The target is a virion structural protein. The site in question takes in a short stretch of strand, several loops and both ends of the chain, and the binder is a nanobody (VHH) of 118 residues.

Target sequence, which may be one domain of the protein: MATNFKNALGTCGTAQAVAYTAPAGRGTVITSATFCNITDNSTPNVSVSVTSGGVTKHVLFKAMVPANGTLTLKPEAQIVLKPGDTLNVQASAAAAIDYVISATEL

Starting nanobody sequence: QVQLQESGGGLVQAGGSLRLSCAASGTTFKNLLSGWYRQAPGKEREFVATIFLEWLTNYADSVKGRFTISRDNAKNTVYLQMNSLKPEDTAVYYCAVRDVLKNEDDYWGQGTQVTVSS

Structure prediction before any mutation:
Amino acid sequence: MATNFKNALGTCGTAQAVAYTAPAGRGTVITSATFCNITDNSTPNVSVSVTSGGVTKHVLFKAMVPANGTLTLKPEAQIVLKPGDTLNVQASAAAAIDYVISATEL
Amino acid sequence: QVQLQESGGGLVQAGGSLRLSCAASGTTFKNLLSGWYRQAPGKEREFVATIFLEWLTNYADSVKGRFTISRDNAKNTVYLQMNSLKPEDTAVYYCAVRDVLKNEDDYWGQGTQVTVSS
């Protein structure tokens, strides 16, 4: 069976942006996502959403991340992307929140 | 360890139907990508269908519209409903599973023979 383990790394901007796209022909399981506040003295928030078929819905909406803290999204109900679906990220402040997304492409 | 037992193969006339079953033991199905592959004599093993959870399905072009993969989590069993069978569907059918959370080898069943006569 041809499965691929993938990571996506980046820093959240203040506009909603695609952090992961499920490739054509493959469904994708998001196995974890971490959001690390790399600031010493601010409390930015992070929003995480899925876009599927032109519809966007939030998994996290303006979730606060403490200074030097990490919010881990290890979903009890797995986040599953159909081919072409996107996982999107957005923070309340630029250069404040790094993300690491782990995925298995089916 | 995961163990897979296929059943439901046999001889059928063209245009007929068969339902294959694959019972899994030694794990839960929740994180398993499950699938069916087939191998005809003198050919390489080929993909037929996969299912993740109960709804994320994928099919080879040659079987779309004729075959349906499904699973029953209470029975730890995956099914392949094969309709409108053709002689070219004749093969040994193998069940396979993989834990999508682990980078490990696949688990394979022993295979079940499907023979479609003209």

Every verdict on binding, like every structure, comes from computation rather than measurement. Numbering runs sequentially along each chain and follows no antibody scheme. Each variant is compared with the parent sequence, meaning the best design so far, and all mutations are in the binder.

At the start, binder Leu33, Tyr37, Ala96, Arg98 and Asp106 gather around target Met1, while binder Leu33, Phe52 and Val100 meet target Leu106. In CDR2, Phe52 also touches target Val29, Trp55 lies against target Val80 and Lys82, and Leu56 rests on target Gly27.

What does Arg98Lys/Leu101Trp, in CDR3, do to the starting design?

Result: The pair is predicted to be beneficial, and the variant becomes the parent sequence. Leu101 touches target Thr31, whereas Trp101 spreads across target Val29, Pro75, Gln78 and Val80. Lys98 stays against target Thr3 but lacks arginine's hydrogen bonds, and binder Asn31 and Val100 lose theirs too, though Tyr37 gains one to the backbone of target Ala2. Covering a largely nonpolar patch with a broad ring plausibly outweighs the losses.

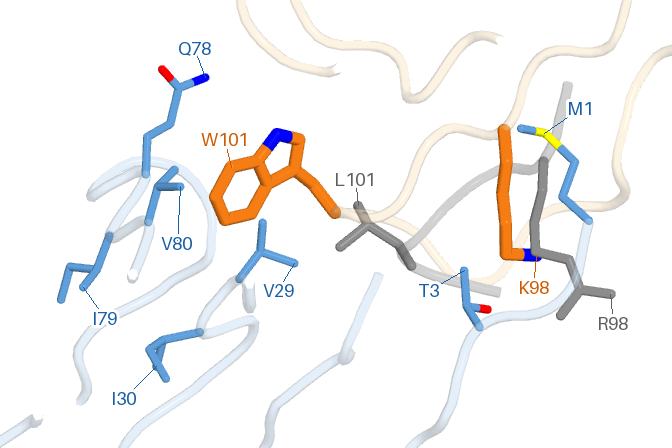
Arg98Lys/Leu101Trp, with old side chains in gray, new ones in orange, and target residues including Met1, Thr3, Val29 and Val80 in blue. Each close-up shows one of several predicted models, with close polar atoms joined by dashes; some don't hold up in repeat predictions, and the text doesn't count them.

How does Ala96Ile/Trp101Ala compare with this parent?

Result: Predicted affinity is lower. Ile96 contacts target Met1 just as alanine does, but Ala101 gives up the tryptophan's patch and only grazes target Phe5 and Thr31. The missing ring is a likely cost, and a restored backbone hydrogen bond from binder Val100 to target Thr104 does not rescue the variant.

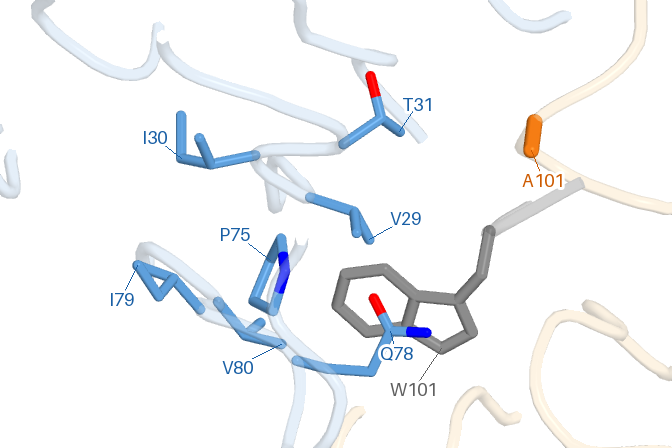
Trp101Ala beside target Val29, Thr31, Pro75, Gln78 and Val80.

What follows from Leu33Ile/Trp101Tyr?

Result: The change is predicted to be neutral, so the parent sequence stays. In CDR1, Ile33 keeps leucine's contacts with target Met1 and Leu106. Tyr101 holds on to target Val29 and picks up Thr31 in place of Pro75, Gln78 and Val80. Similar side chains appear to serve about equally well in this combination.

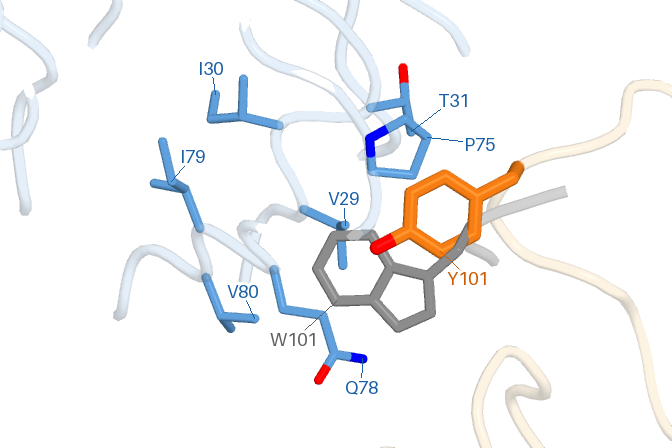
Trp101Tyr with target Val29, Thr31, Gln78 and Val80.

How does the nanobody respond to Asn31Ala/Leu33Glu in CDR1?

Result: This variant is predicted to be strongly deleterious. No reliable bound arrangement emerges, so its contacts cannot be read. In the parent, Asn31 has no lasting partner, while Leu33 touches target Met1 and Leu106. Placing a carboxylate against those nonpolar side chains is the more likely problem.

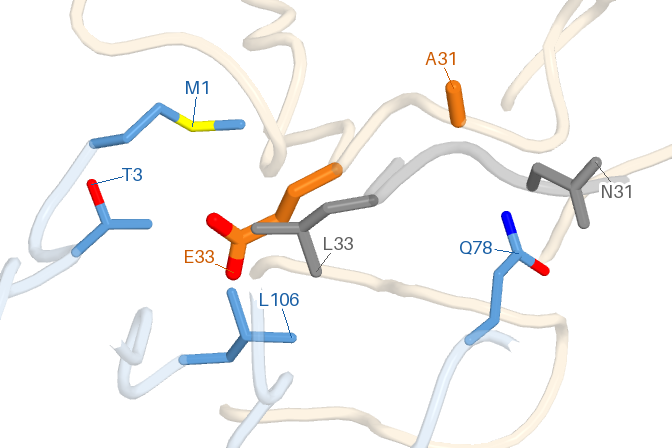
Asn31Ala/Leu33Glu with target Met1, Thr3, Gln78 and Leu106.

What is the effect of Thr50Val/Asn58Arg in CDR2?

Result: Predicted affinity is higher, and both mutations are carried forward. Asn58 only brushes target Gly25 and Leu106, but the longer Arg58 hydrogen-bonds to the backbone of target Ala2 and Leu106 and lies against target Arg26. Bridging the chain ends seems worth the closeness of like charges. Binder position 50 scarcely reaches target Met1 either way.

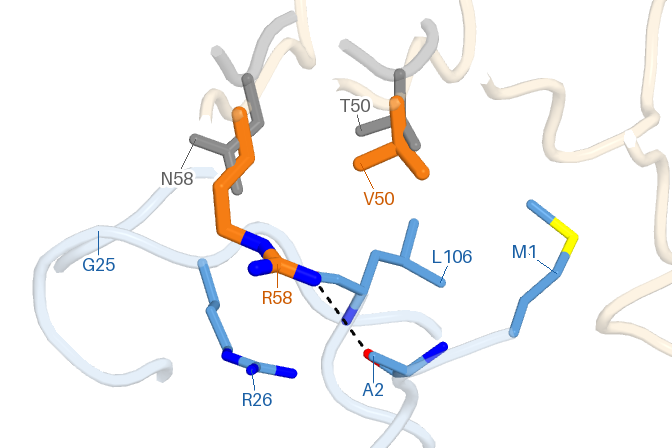
Thr50Val/Asn58Arg near target Met1, Ala2, Arg26 and Leu106.

Where does Arg58Asn/Trp101Tyr leave the design?

Result: It has lower predicted affinity. Asn58 cannot keep the arginine's bonds to the target backbone, and Tyr101 trades target Gln78 and Val80 for Thr31 and Pro75. Since Tyr101 is tolerated alongside Ile33, suspicion falls mainly on the loss of Arg58.

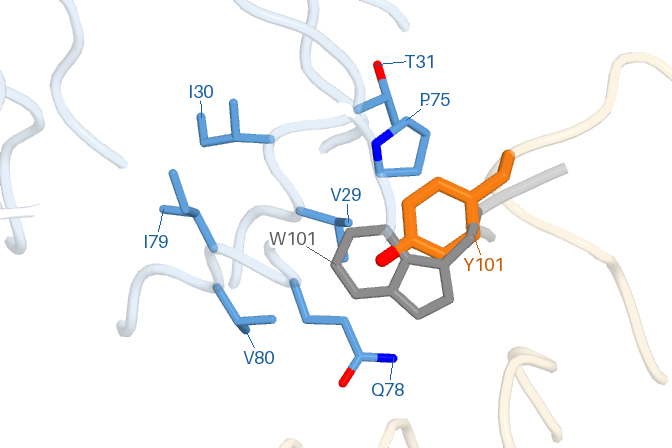
Trp101Tyr alongside target Val29, Thr31, Pro75, Gln78 and Val80.

What happens with Ala96Met/Val97Phe in CDR3?

Result: The mutations are predicted to be deleterious together. Ala96 sits against target Met1 and Val97 skims it, but neither replacement makes a stable target contact. Binder Leu33 and Asp106 also lose their hold on that methionine, suggesting that the added bulk disturbs its seat.

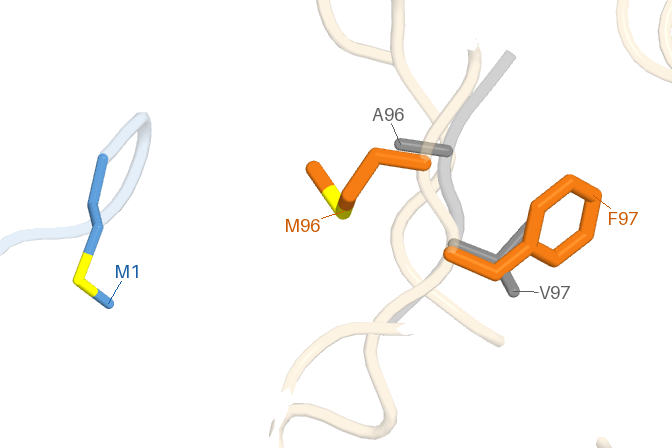
Ala96Met/Val97Phe with target Met1.

How does Leu56Gly/Trp101Ala fare?

Result: Predicted affinity is much lower. Gly56 loses leucine's contact with target Gly27, and Ala101 retains target Gln78 but not Val29 or Val80. Binder Leu53 also parts from target Val80. Trimming both side chains probably leaves too much of the site uncovered.

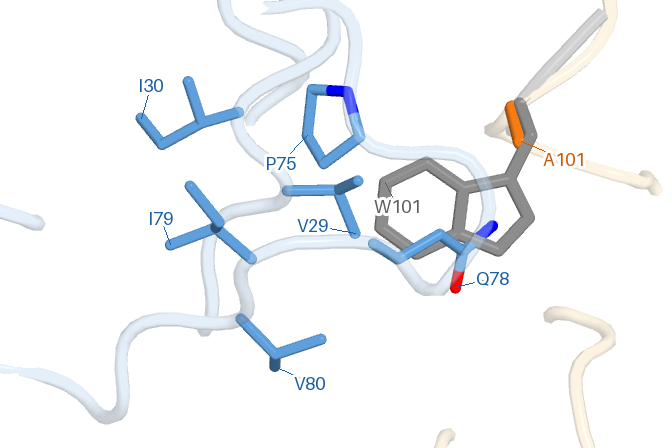
Trp101Ala next to target Val29, Gln78 and Val80.

What comes of Leu56Trp/Val97Trp?

Result: The prediction is a deleterious change. Trp56 extends beyond target Gly27 to Gly25, Arg26, Pro83 and Leu106, while Trp97, like valine, hardly meets target Met1. The wider contact does not explain the decline, although a bulky residue at 97 might strain the nanobody itself.

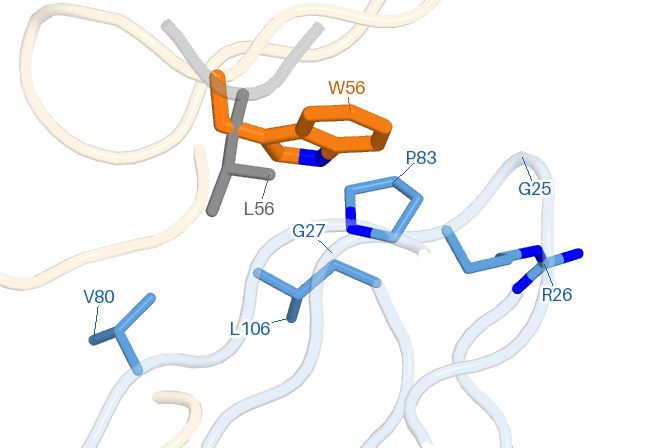
Leu56Trp among target Gly25, Arg26, Gly27, Pro83 and Leu106.

What does Leu33Val/Gly35Arg do in CDR1?

Result: It is predicted to be strongly deleterious. The shorter Val33 keeps target Leu106 but loses Met1, and position 35 goes from skimming target Met1 to skimming Ala2 and Leu106. Binder Tyr37 and Ala96 no longer press against the methionine either. A long, charged side chain in place of glycine may crowd it out.

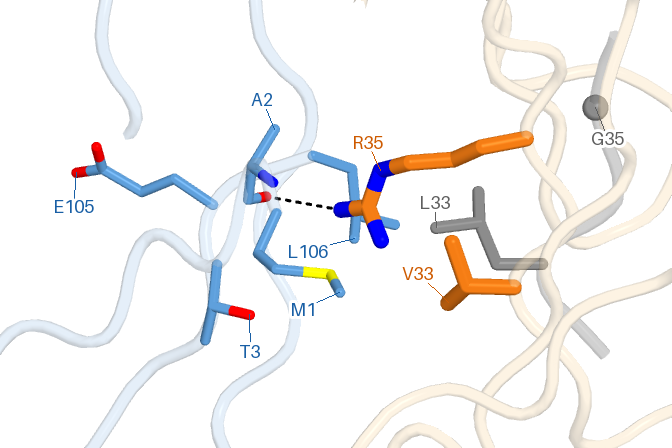
Leu33Val/Gly35Arg near target Met1, Ala2 and Leu106.

How does Phe52Tyr/Leu56Phe compare with the parent sequence?

Result: Predicted affinity is about the same, and the parent is retained. Tyr52 meets the same target residues as phenylalanine, namely Val29, Val80 and Leu106, so the ring apparently does the same job. Phe56 adds target Arg26 and Leu106 to the Gly27 contact, while binder Leu53 loses target Val80.

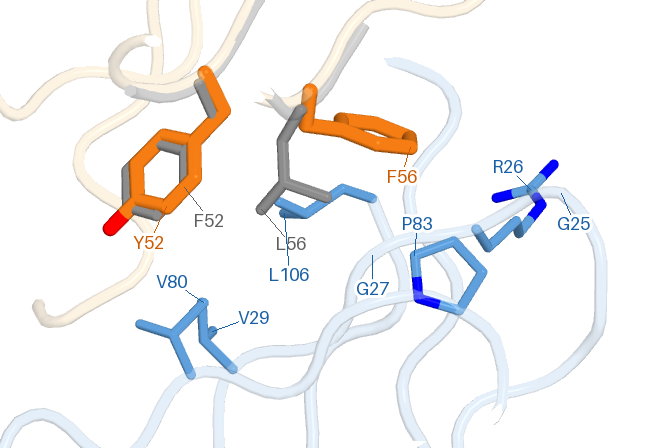
Phe52Tyr/Leu56Phe with target Arg26, Gly27, Val29, Val80 and Leu106.

What is expected of Leu33Tyr/Ser34Asn?

Result: This pair lowers predicted affinity. Tyr33 keeps target Met1 and Leu106 and adds Thr3, while position 34 remains at the fringe of target Met1. The contacts offer no clear cause. The ring may fit awkwardly, or asparagine may suit the nanobody's fold less well.

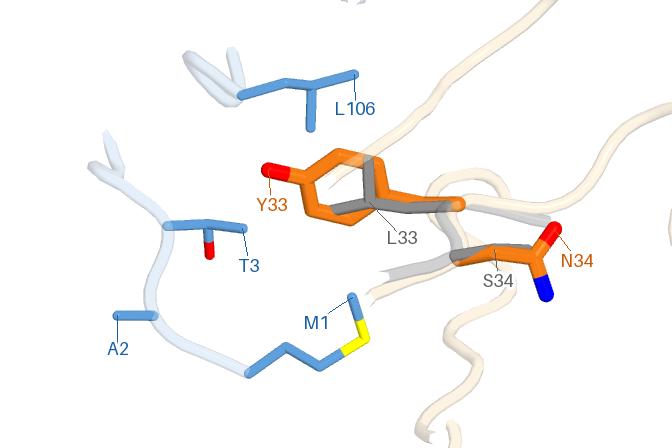
Leu33Tyr/Ser34Asn beside target Met1, Thr3 and Leu106.

How does the design respond to Leu56Ile/Val100Leu?

Result: The variant is predicted to be deleterious. Position 56 shifts from target Gly27 to Val80, and Leu100 keeps valine's contacts with target Val29 and Leu106. Binder Phe52 and Trp101 both lose target Val80, so even these conservative changes in shape may displace the aromatic rings.

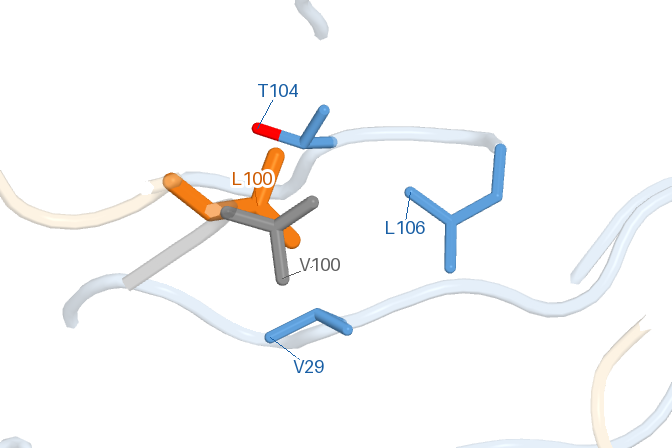
Val100Leu with target Val29, Thr104 and Leu106.

What is the effect of Ser34Val/Trp55Lys?

Result: It is predicted to be beneficial, and this variant becomes the parent sequence. Trp55 lies against target Lys82, whereas Lys55 has no steady partner, and binder Leu56 now touches that target residue. Val34, like serine, only grazes target Met1. These contacts do not account for the gain. Valine may steady the nanobody's fold, or lysine may suit an exposed position.

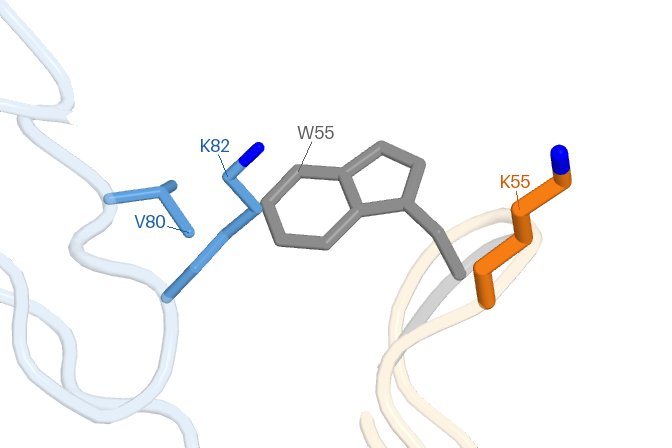
Trp55Lys near target Val80 and Lys82.

What happens with Leu53Phe/Arg58Leu in CDR2?

Result: Predicted affinity is far lower, and the variant cannot be placed on the target with confidence. In the parent, Leu53 touches target Val80 and Arg58 bonds to the backbone of target Ala2 and Leu106. A leucine side chain cannot form those bonds, and the larger Phe53 may add a steric problem.

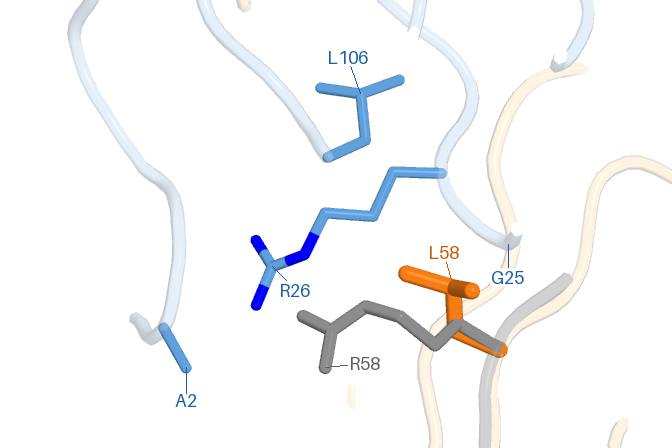
Arg58Leu, with the variant overlaid on the parent's pose, near target Ala2, Arg26 and Leu106.

How does Leu56Asp/Asp106His fare?

Result: The combination is predicted to be strongly deleterious, and the nanobody docks differently. Asp56 leaves target Gly27 and Lys82 to hydrogen-bond with the backbone of target Val80. Binder His106 touches target Leu106, giving up aspartate's bond to the backbone of target Met1. Losing that anchor or putting a charge at 56 could each unsettle the interface.

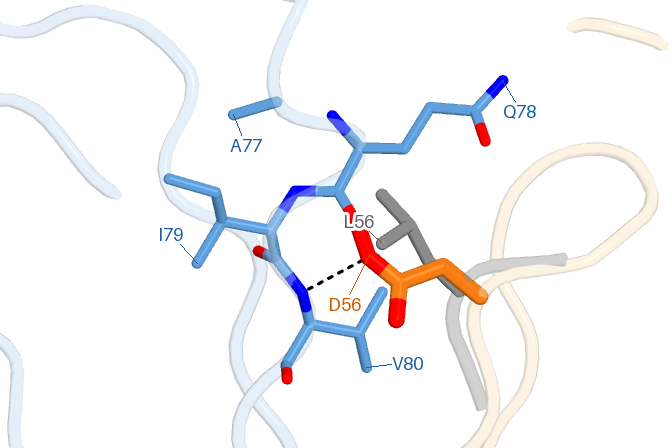
Leu56Asp, with the parent overlaid on the variant's pose, near target Gln78, Ile79 and Val80.

What follows from Arg58Asn/Trp101Leu?

Result: Restoring these starting residues gives lower predicted affinity, with a changed binding orientation. Asn58 sits by target Leu81 and Lys82 and bonds to the backbone of target Val80 instead of the chain ends. Leu101 finds no stable contact in place of the tryptophan's patch. Arg58 and Trp101 together probably help fix how the nanobody sits.

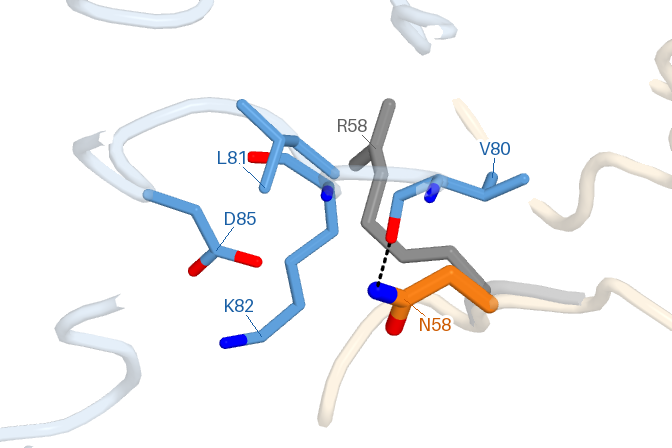
Arg58Asn, with the parent overlaid on the variant's pose, beside target Val80, Leu81 and Lys82.

Where does Phe52His/Ala96Met leave the design?

Result: Predicted affinity drops steeply, and no dependable model of the complex emerges. Histidine is more polar than Phe52 and probably a poorer match for target Val29, Val80 and Leu106. Met96 again puts bulk where alanine meets target Met1, so both mutations may contribute.

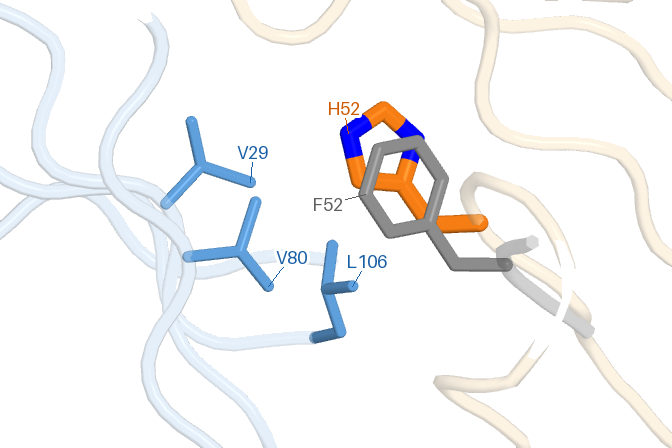
Phe52His with target Val29, Val80 and Leu106.

What does Val34Tyr/Val100Phe do?

Result: A strongly deleterious effect is predicted. Phe100 keeps target Val29 and Leu106 and adds Thr104, but binder Trp101 loses target Val80. Tyr34, like valine, scarcely reaches target Met1. Such modest shifts do not explain so large a fall, and crowding within the nanobody is one possibility.

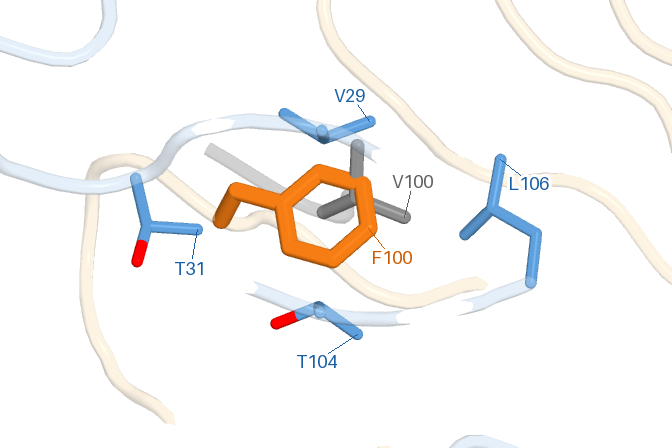
Val100Phe beside target Val29, Thr31, Thr104 and Leu106.

The best design overall carries Ser34Val/Thr50Val/Trp55Lys/Asn58Arg/Arg98Lys/Leu101Trp. Its predicted affinity is much higher than that of the starting nanobody, and its interface is modelled with confidence.

Final nanobody sequence: QVQLQESGGGLVQAGGSLRLSCAASGTTFKNLLVGWYRQAPGKEREFVAVIFLEKLTRYADSVKGRFTISRDNAKNTVYLQMNSLKPEDTAVYYCAVKDVWKNEDDYWGQGTQVTVSS

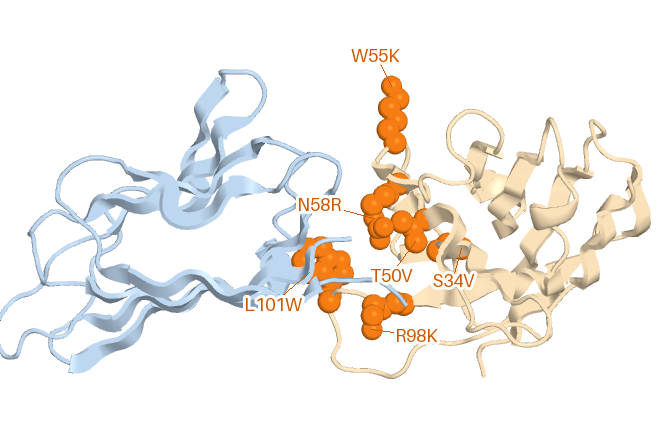
The whole final complex, with the target in pale blue, the binder in pale orange and side chains that differ from the start as orange spheres.

The predictions favor a binder that covers the target's nonpolar surface and holds both ends of its chain, though the mutations come in pairs and each residue's share is an inference. Target Val29, Val80 and Leu106 are best covered by aromatic rings at binder positions 52 and 101, supported by Leu53 and Val100. Phenylalanine and tryptophan fill those roles, and tyrosine appears at each position in a neutral variant. At the chain ends, the favored binder has Arg58 bonding to the backbone of target Ala2 and Leu106. It also seats target Met1 among leucine or isoleucine at 33, Tyr37, a small Ala96 and a hydrogen-bonding Asp106. Leucine at binder position 56 suits the loop at target Gly27, with phenylalanine tolerated alongside Tyr52.

The predictions disfavor variants that enlarge binder positions 35, 96, 97 or 100, put acidic residues at 33 or 56, or place tyrosine at 33 or 34. The same holds for those with histidine at 52, alanine at 101 or a replacement for Arg58. Extra contact alone is a poor guide, since several bulkier variants touch more of the target and still have lower predicted affinity.